# Fitting a nanobody to the strand and helix of SUMO

How can a binder grip a surface where greasy side chains lie among charged ones? On this face of the small ubiquitin-related modifier (SUMO), a β-strand runs beside a helix, and lysines, an arginine and an aspartate surround a hydrophobic patch. Covering such a surface displaces water, so the polar groups that become buried need new partners.

The target sequence is: MADEKKGSESEHINLKVLGQDNAVVQFKIKRHTPLRKLMNAYCDRAGLSMQVVRFRFDGQPINENDTPTTLDMEEGDTIEVYQQQTGGF

The starting nanobody sequence is: QVQLVESGGGSVQAGGSLRLSCVASGDISSIYEMGWFRQAPGKEREGVAALFTKDDISYYADSVKGRFTVSLDNAKNTVYLQMNSLKPEDTALYYCAARRRPGPFGLSPETADYWGQGTQVTVSA

The predicted pose of the binder on its target:
Amino acid sequence: MADEKKGSESEHINLKVLGQDNAVVQFKIKRHTPLRKLMNAYCDRAGLSMQVVRFRFDGQPINENDTPTTLDMEEGDTIEVYQQQTGGF
Amino acid sequence: QVQLVESGGGSVQAGGSLRLSCVASGDISSIYEMGWFRQAPGKEREGVAALFTKDDISYYADSVKGRFTVSLDNAKNTVYLQMNSLKPEDTALYYCAARRRPGPFGLSPETADYWGQGTQVTVSA
């Protein structure tokens, strides 16, 4: 029998946000919600500025208009928060 | 003004489930974020789960992730907390809270504009 995950799971997805202090915050959002809104929510909760951090999924930067759907995210996937890099080549 | 009324608390054995409800009334169109806090005897009130009402984005404390789910029914102006796989450590007085405006910090005891009276949850081993 197929594992059916339609209902709220097919419309919503649970994602983890891993901060630099190794703290993990779990969020639930709709699969078509722009990840900019999730990133703002995380920063609001964490007392951080969007200007000083960057967000990555699978090692790739997350752009403001990306969504869980456009990045092909799956239930339980992790977004990583990094300090903005300065300098270098 | 906004009034928040919780219900659904009770006693349950470890491993059980409960669903808490928080009904909002009054000037509810201005609410930005709603959420659940809990306070066990001798401890500070801590955040459990919260939801941004316009974007349907929710987040969870580490201690409850994977077990609790917060959701919103706009038609009933009700926020729910579905609590599964309950543990004795979840025993506490659970409060609904809301804030009207975004700020530099999320929903917290310092930023909440409205509080419910609380509903007791007791989980026995």

Residues are numbered sequentially along each chain, without an antibody numbering scheme. All structures and binding changes here are computed predictions, not experimental observations. Each round is compared with the baseline, the best design up to that point.

## 1. I57H

The binder's Ile57, in CDR2, nestles among the target's Phe27, Ile29, Lys37 and Leu38. Can histidine take its place?

Predicted binding is sharply reduced, and the variant has no reliable docked position. A flat, polar ring probably suits this greasy hollow between strand and helix poorly.

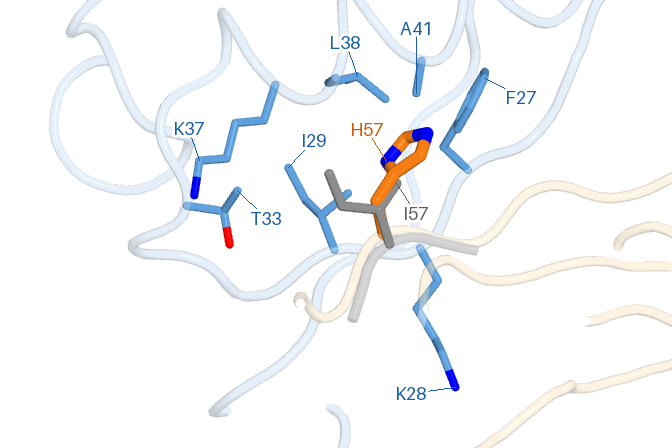
I57H is overlaid on the baseline pose near the target's Phe27, Ile29, Lys37 and Leu38, with the old side chain gray, the new one orange and target residues blue. These views use one predicted model apiece and draw its polar contacts as dashes; the description keeps to bonds found in a majority of the models.

## 2. R101L

Arg101, in the binder's CDR3, has no lasting contact with the target. Does a leucine there matter?

The variant ranks higher, and R101L joins the baseline. Leu101 also stays clear of the target, but the backbone of the binder's Gly103 gains a hydrogen bond to the target's Asp44. The benefit may come indirectly, through the shape of the loop.

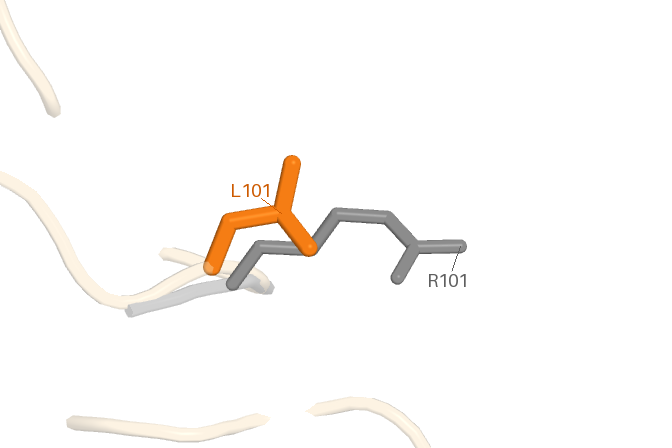
R101L is shown with no target residue close enough to draw.

## 3. Y32I + G106L

The binder's Tyr32, in CDR1, grazes the target's Asp44, while Gly106, in CDR3, hydrogen-bonds to that aspartate through its backbone. What happens when both become aliphatic?

This is a much poorer predicted binder, with no dependable pose. Leucine may crowd the close backbone approach to the helix, though either substitution could be responsible.

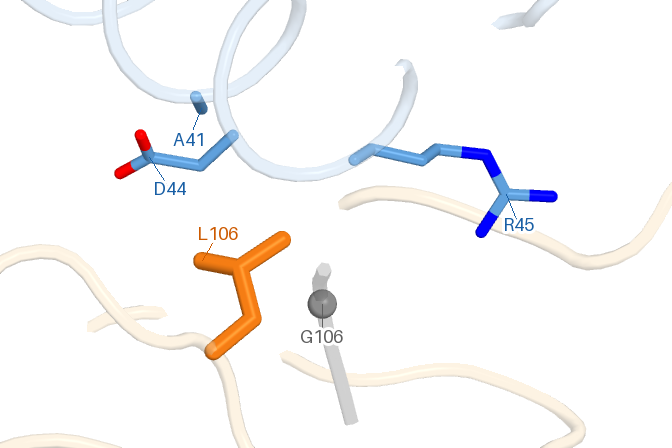
G106L is shown near the target's Ala41, Asp44 and Arg45.

## 4. I57V + G106V

The binder's Ile57 occupies the hydrophobic hollow, and its Gly106 meets the target's Asp44. Is valine a workable compromise at both?

The pair is predicted to diminish binding greatly, and the complex cannot be placed with confidence. Valine takes a carbon away from the hollow and adds branching where glycine had no side chain. Either could be costly.

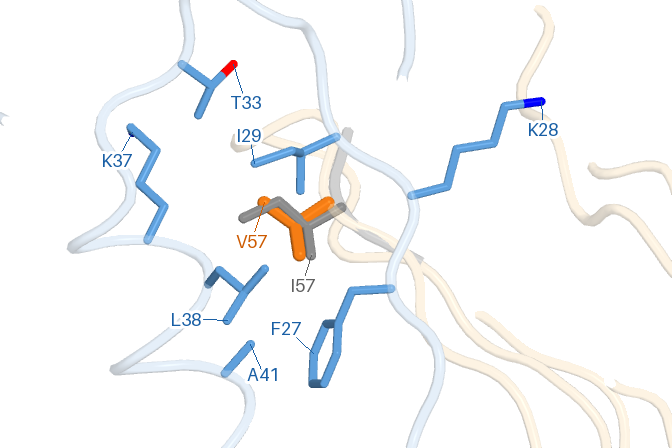
I57V is shown near the target's Phe27, Ile29, Lys37 and Leu38.

## 5. D56A

Asp56, in the binder's CDR2, hydrogen-bonds to the target's His12 and rests against both that residue and Lys30. Will alanine do?

The variant ranks far lower, and its placement is uncertain. A methyl group cannot accept the hydrogen bond or complement the lysine's charge, which plausibly explains the drop.

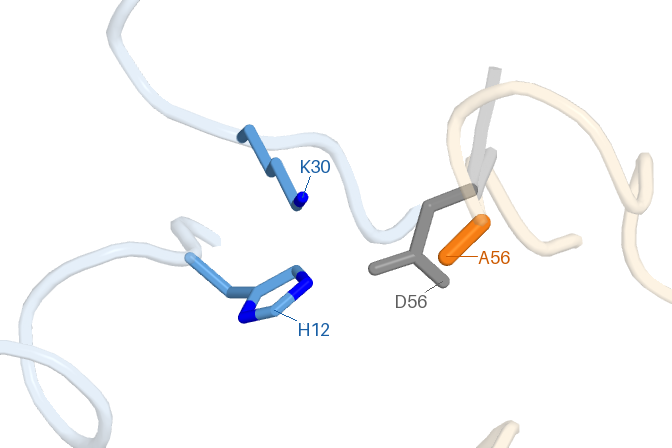
D56A is overlaid on the baseline pose beside the target's His12 and Lys30.

## 6. D55Y + F105L

The binder's Asp55, in CDR2, forms a salt bridge with the target's Lys37. Phe105, in CDR3, lies against the target's Gly47 and shares a backbone hydrogen bond with Asp44. How do tyrosine and leucine compare?

Together they are expected to hurt binding badly. Tyr55 still touches Lys37 but cannot pair with its charge, and Leu105 only skims the helix. A new salt bridge from the binder's Asp56 to the target's Lys30 does not compensate.

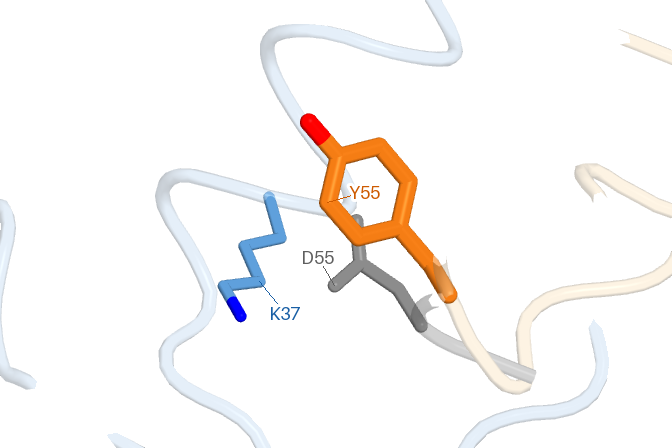
D55Y is shown beside the target's Lys37.

## 7. D55G + F105Q

With the binder's Asp55 paired to the target's Lys37 and its Phe105 against Gly47, what would glycine and glutamine do instead?

Predicted binding falls steeply, and no trustworthy pose emerges. As in round 6, both the negative charge and the aromatic ring are gone, so their effects cannot be separated.

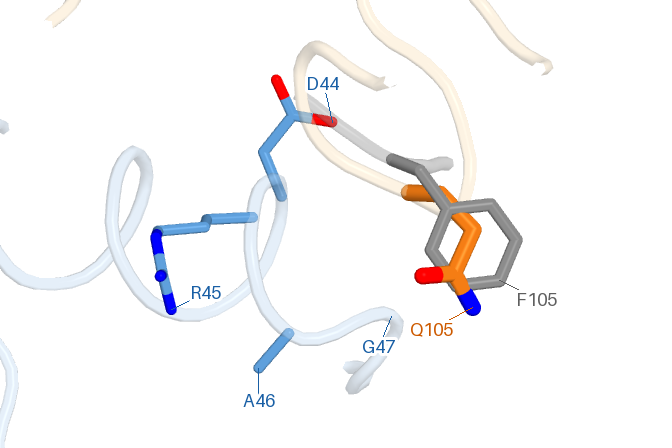
F105Q is shown near the target's Asp44, Arg45, Ala46 and Gly47.

## 8. Y59V + R99Q

The binder's Tyr59, in CDR2, contacts the target's Phe27 and Arg45, and Arg99, in CDR3, forms a salt bridge with Asp44. Can shorter side chains serve?

The design ranks far below the baseline. Val59 keeps the same neighbours, but Gln99 disengages. The binder's Glu33 gains a salt bridge to Arg45, while Ile57 loses touch with the target's Leu38 and the backbone bonds from the binder's Val70 and Gly103 disappear. The loosening seems to spread across the interface.

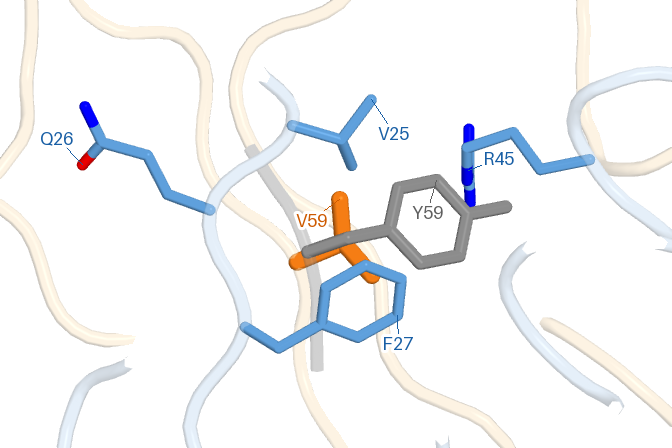
Y59V is shown near the target's Val25, Gln26, Phe27 and Arg45.

## 9. G106E

The binder's Gly106 bonds through its backbone to the target's Asp44. What does glutamate alone do here?

It makes a much poorer predicted binder. Glu106 keeps the backbone-to-backbone bond but loses glycine's other bond to Asp44. Despite some new polar contacts, the binder's Ile57, Val70 and Gly103 suffer the same losses as in round 8. An acid beside Asp44 may be repelled, and the leucine and valine variants suggest that space is also tight.

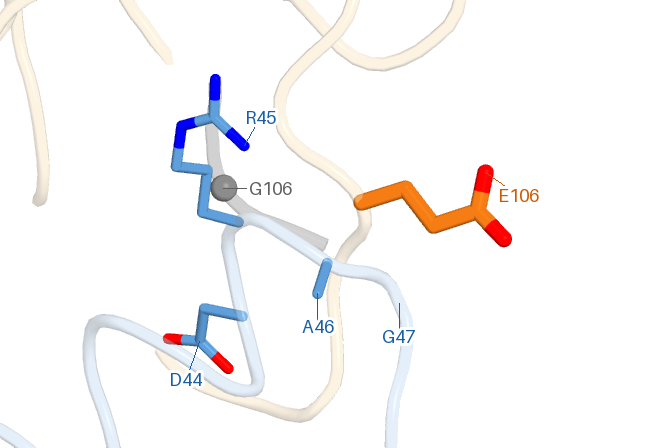
G106E is shown near the target's Asp44, Arg45, Ala46 and Gly47, with the baseline binder overlaid on the variant's pose.

## 10. R99S

Arg99 supplies the binder's salt bridge to the target's Asp44. What follows if it alone becomes serine?

Predicted binding is reduced. Ser99 makes no stable contact, and the binder's Val70, Gly103 and Phe105 each lose an interaction. New hydrogen bonds from its Tyr32 to Asp44 and Gly106 to Arg45 do not make up the difference. As with glutamine, the missing positive charge is a likely cause.

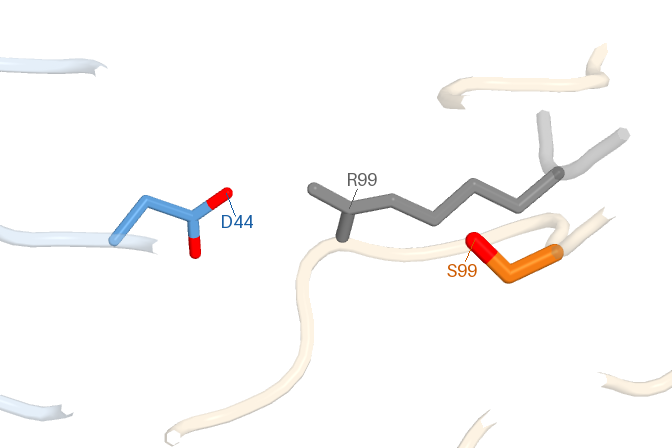
R99S is shown near the target's Asp44.

## 11. F52Y

Phe52, in the binder's CDR2, sits against Ala41 on the target's helix. What difference does a hydroxyl make?

The substitution is predicted to boost binding and enters the baseline. Tyr52 still covers Ala41, now touches Asp44 too, and hydrogen-bonds to Asp44 and the backbone of Ala41. It appears to gain polar partners without sacrificing the ring's fit.

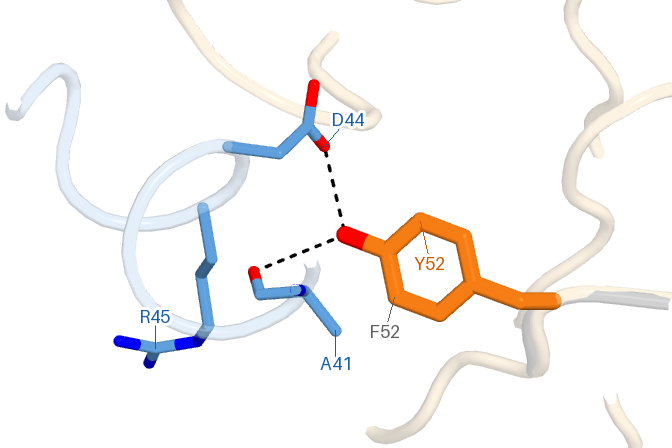
F52Y is shown beside the target's Ala41, Asp44 and Arg45.

## 12. T53V + P104G

The binder's Thr53, in CDR2, has no persistent target contact, while Pro104, in CDR3, shares a backbone hydrogen bond with the target's Gly47. How do valine and glycine fare?

Predicted binding is improved, and both are carried forward. Neither new residue holds onto the target, but the binder's Phe105 now reaches the target's Ala46, and framework Thr69 meets Lys28. A more flexible CDR3 may settle better, although the credit could equally belong to Val53.

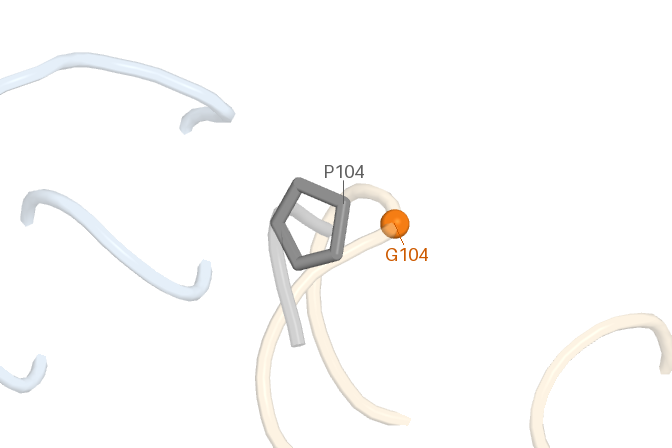
P104G is shown with no target residue within drawing range.

## 13. F105G

The binder's Phe105 now lies over the target's Ala46 and Gly47. What if the whole side chain goes?

Predicted binding is essentially unchanged, so the baseline stays. Gly105 only brushes Asp44, Arg45 and Gly47, suggesting that the ring contributes little.

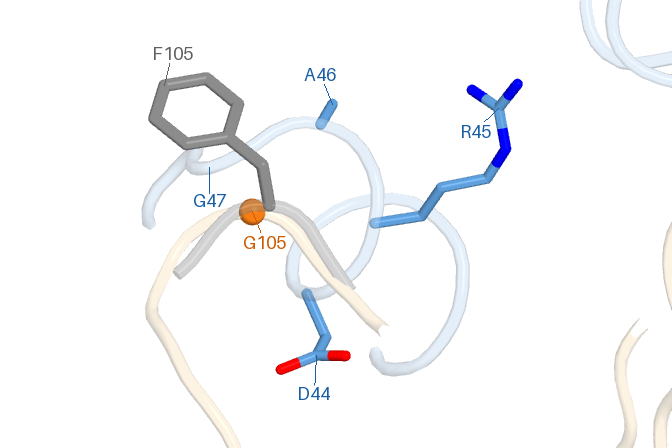
F105G is shown near the target's Asp44, Arg45, Ala46 and Gly47.

## 14. F105P

Would rigid proline behave differently in place of the binder's Phe105, over the target's Ala46 and Gly47?

It ranks about level with the baseline, which keeps phenylalanine. Pro105 makes only glancing contact with Asp44 and Arg45. This tolerance casts suspicion on the loss of Asp55 in rounds 6 and 7, though those used an earlier baseline.

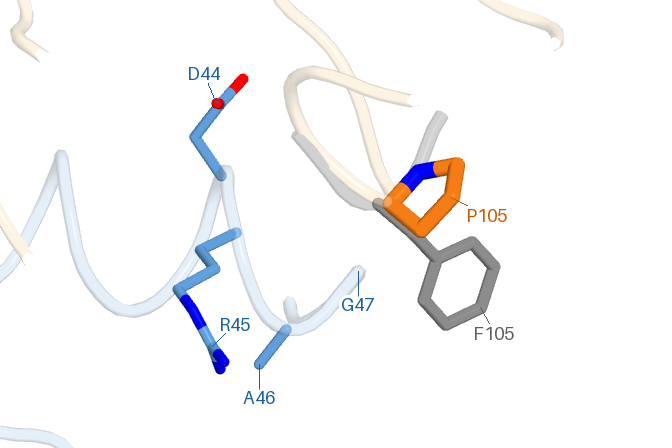
F105P is shown beside the target's Asp44, Arg45, Ala46 and Gly47.

## 15. S58N

The binder's Ser58, in CDR2, pairs backbone to backbone with Lys28 on the target's strand. Is asparagine a fair exchange?

The variant ranks far lower. Asn58 keeps the pairing and presses against Lys28, but the binder's Thr69 and Val70 lose their hold on that lysine. The larger side chain may displace it from the framework.

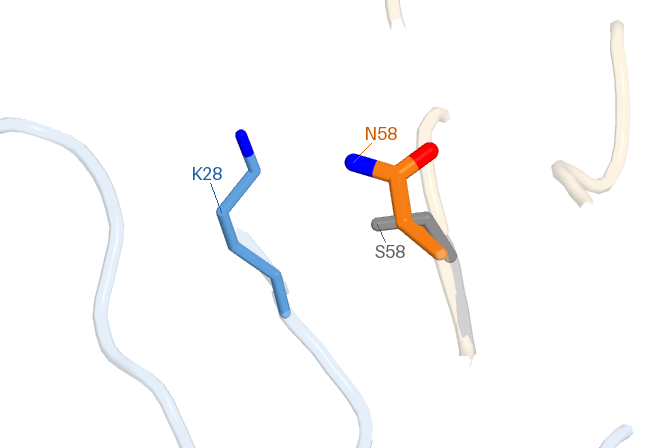
S58N is shown beside the target's Lys28.

## 16. S58Y

Could an aromatic ring make more of the binder's Ser58 position, next to the target's Lys28?

Tyrosine is predicted to diminish binding severely. It retains the backbone bond and contacts Lys28, but the Thr69 and Val70 interactions again vanish. The binder's Asp56 trades close packing against the target's Lys30 for a salt bridge. Crowding is again plausible.

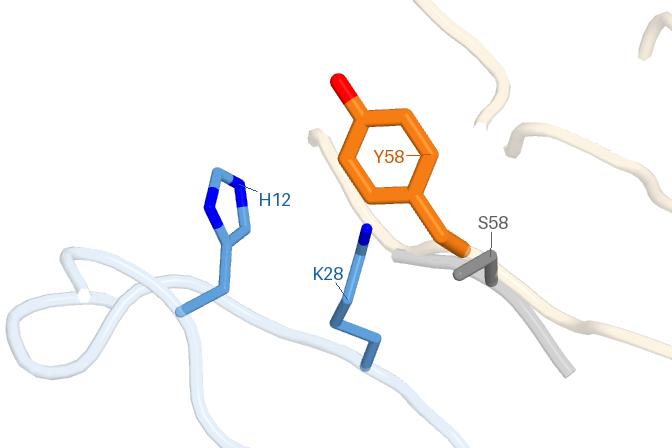
S58Y is shown near the target's His12 and Lys28.

## 17. S58D

The binder's Ser58 is neutral and bonds to the target's Lys28 only through the backbone. What about an opposite charge?

This is a far poorer predicted binder. Asp58 does form a salt bridge with Lys28, and the binder's Tyr59 gains a hydrogen bond to the target's Arg45. However, Thr69 parts from Lys28 and Asp56 from Lys30. Every larger residue tried here breaks the Thr69 contact, suggesting that fit outweighs charge.

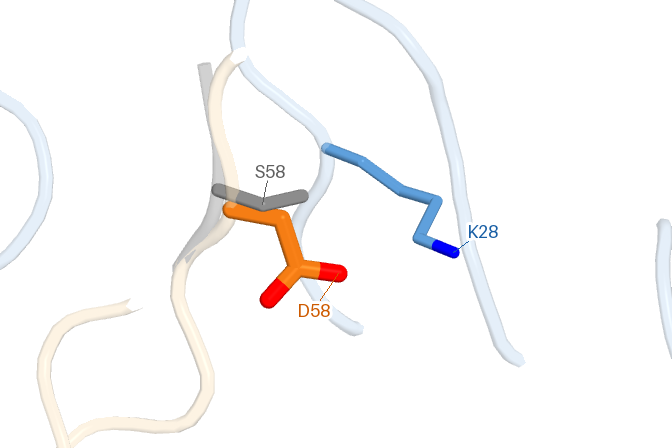
S58D is shown next to the target's Lys28.

## 18. D56I + S58A

The binder's Asp56 engages the target's His12 and Lys30, and its Ser58 pairs with Lys28. What comes of making both nonpolar?

The pair ranks lower. Ala58 preserves the backbone pairing, but Ile56 leaves His12 and Lys30 and only grazes Lys28 and Ile29. The binder's Ile57 gains contact with Ala41, while Tyr60 and Val70 lose interactions with Lys28. Losing the aspartate probably contributes, but the contacts do not explain why the drop is milder than with D56A.

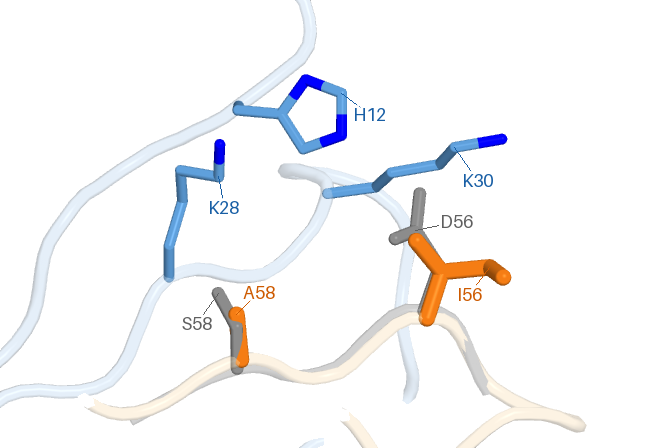
D56I + S58A is shown near the target's His12, Lys28 and Lys30.

## What this target wants

The best design is the round 12 baseline, carrying F52Y + T53V + R101L + P104G. It ranks far higher than the start, and its interface is predicted with confidence.

Its sequence is: QVQLVESGGGSVQAGGSLRLSCVASGDISSIYEMGWFRQAPGKEREGVAALYVKDDISYYADSVKGRFTVSLDNAKNTVYLQMNSLKPEDTALYYCAARRLPGGFGLSPETADYWGQGTQVTVSA

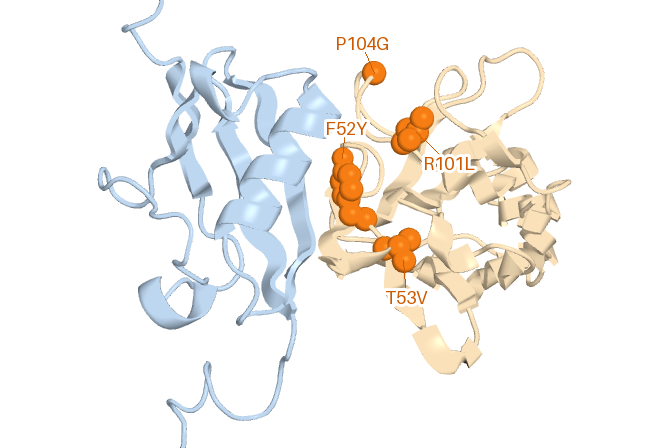
The final complex shows the target in pale blue and the binder in pale orange, with side chains that differ from the start as orange spheres.

Along the target's strand, the predictions favor backbone pairing from the binder's Ser58 and Tyr60, with position 58 small enough to let Thr69 and Val70 reach the target's Lys28. They favor hydrophobic Ile57 in the hollow, with Tyr59 nearby against Phe27 and Arg45. At the rim, they favor Asp56 facing His12 and Lys30, and probably Asp55 facing Lys37.

On the helix, the target's Asp44 is the hub. The predictions favor meeting it with the charge of Arg99, the hydroxyl of Tyr52 and the backbones of Gly103 and Gly106. Position 105 is tolerant, and loop residues that do not touch the target can still matter.

The changes to avoid are a polar ring at 57, enlargement at 58 or 106, and removal of the charges at 56 or 99. Even a new salt bridge can accompany weaker predicted binding when neighbouring contacts are lost.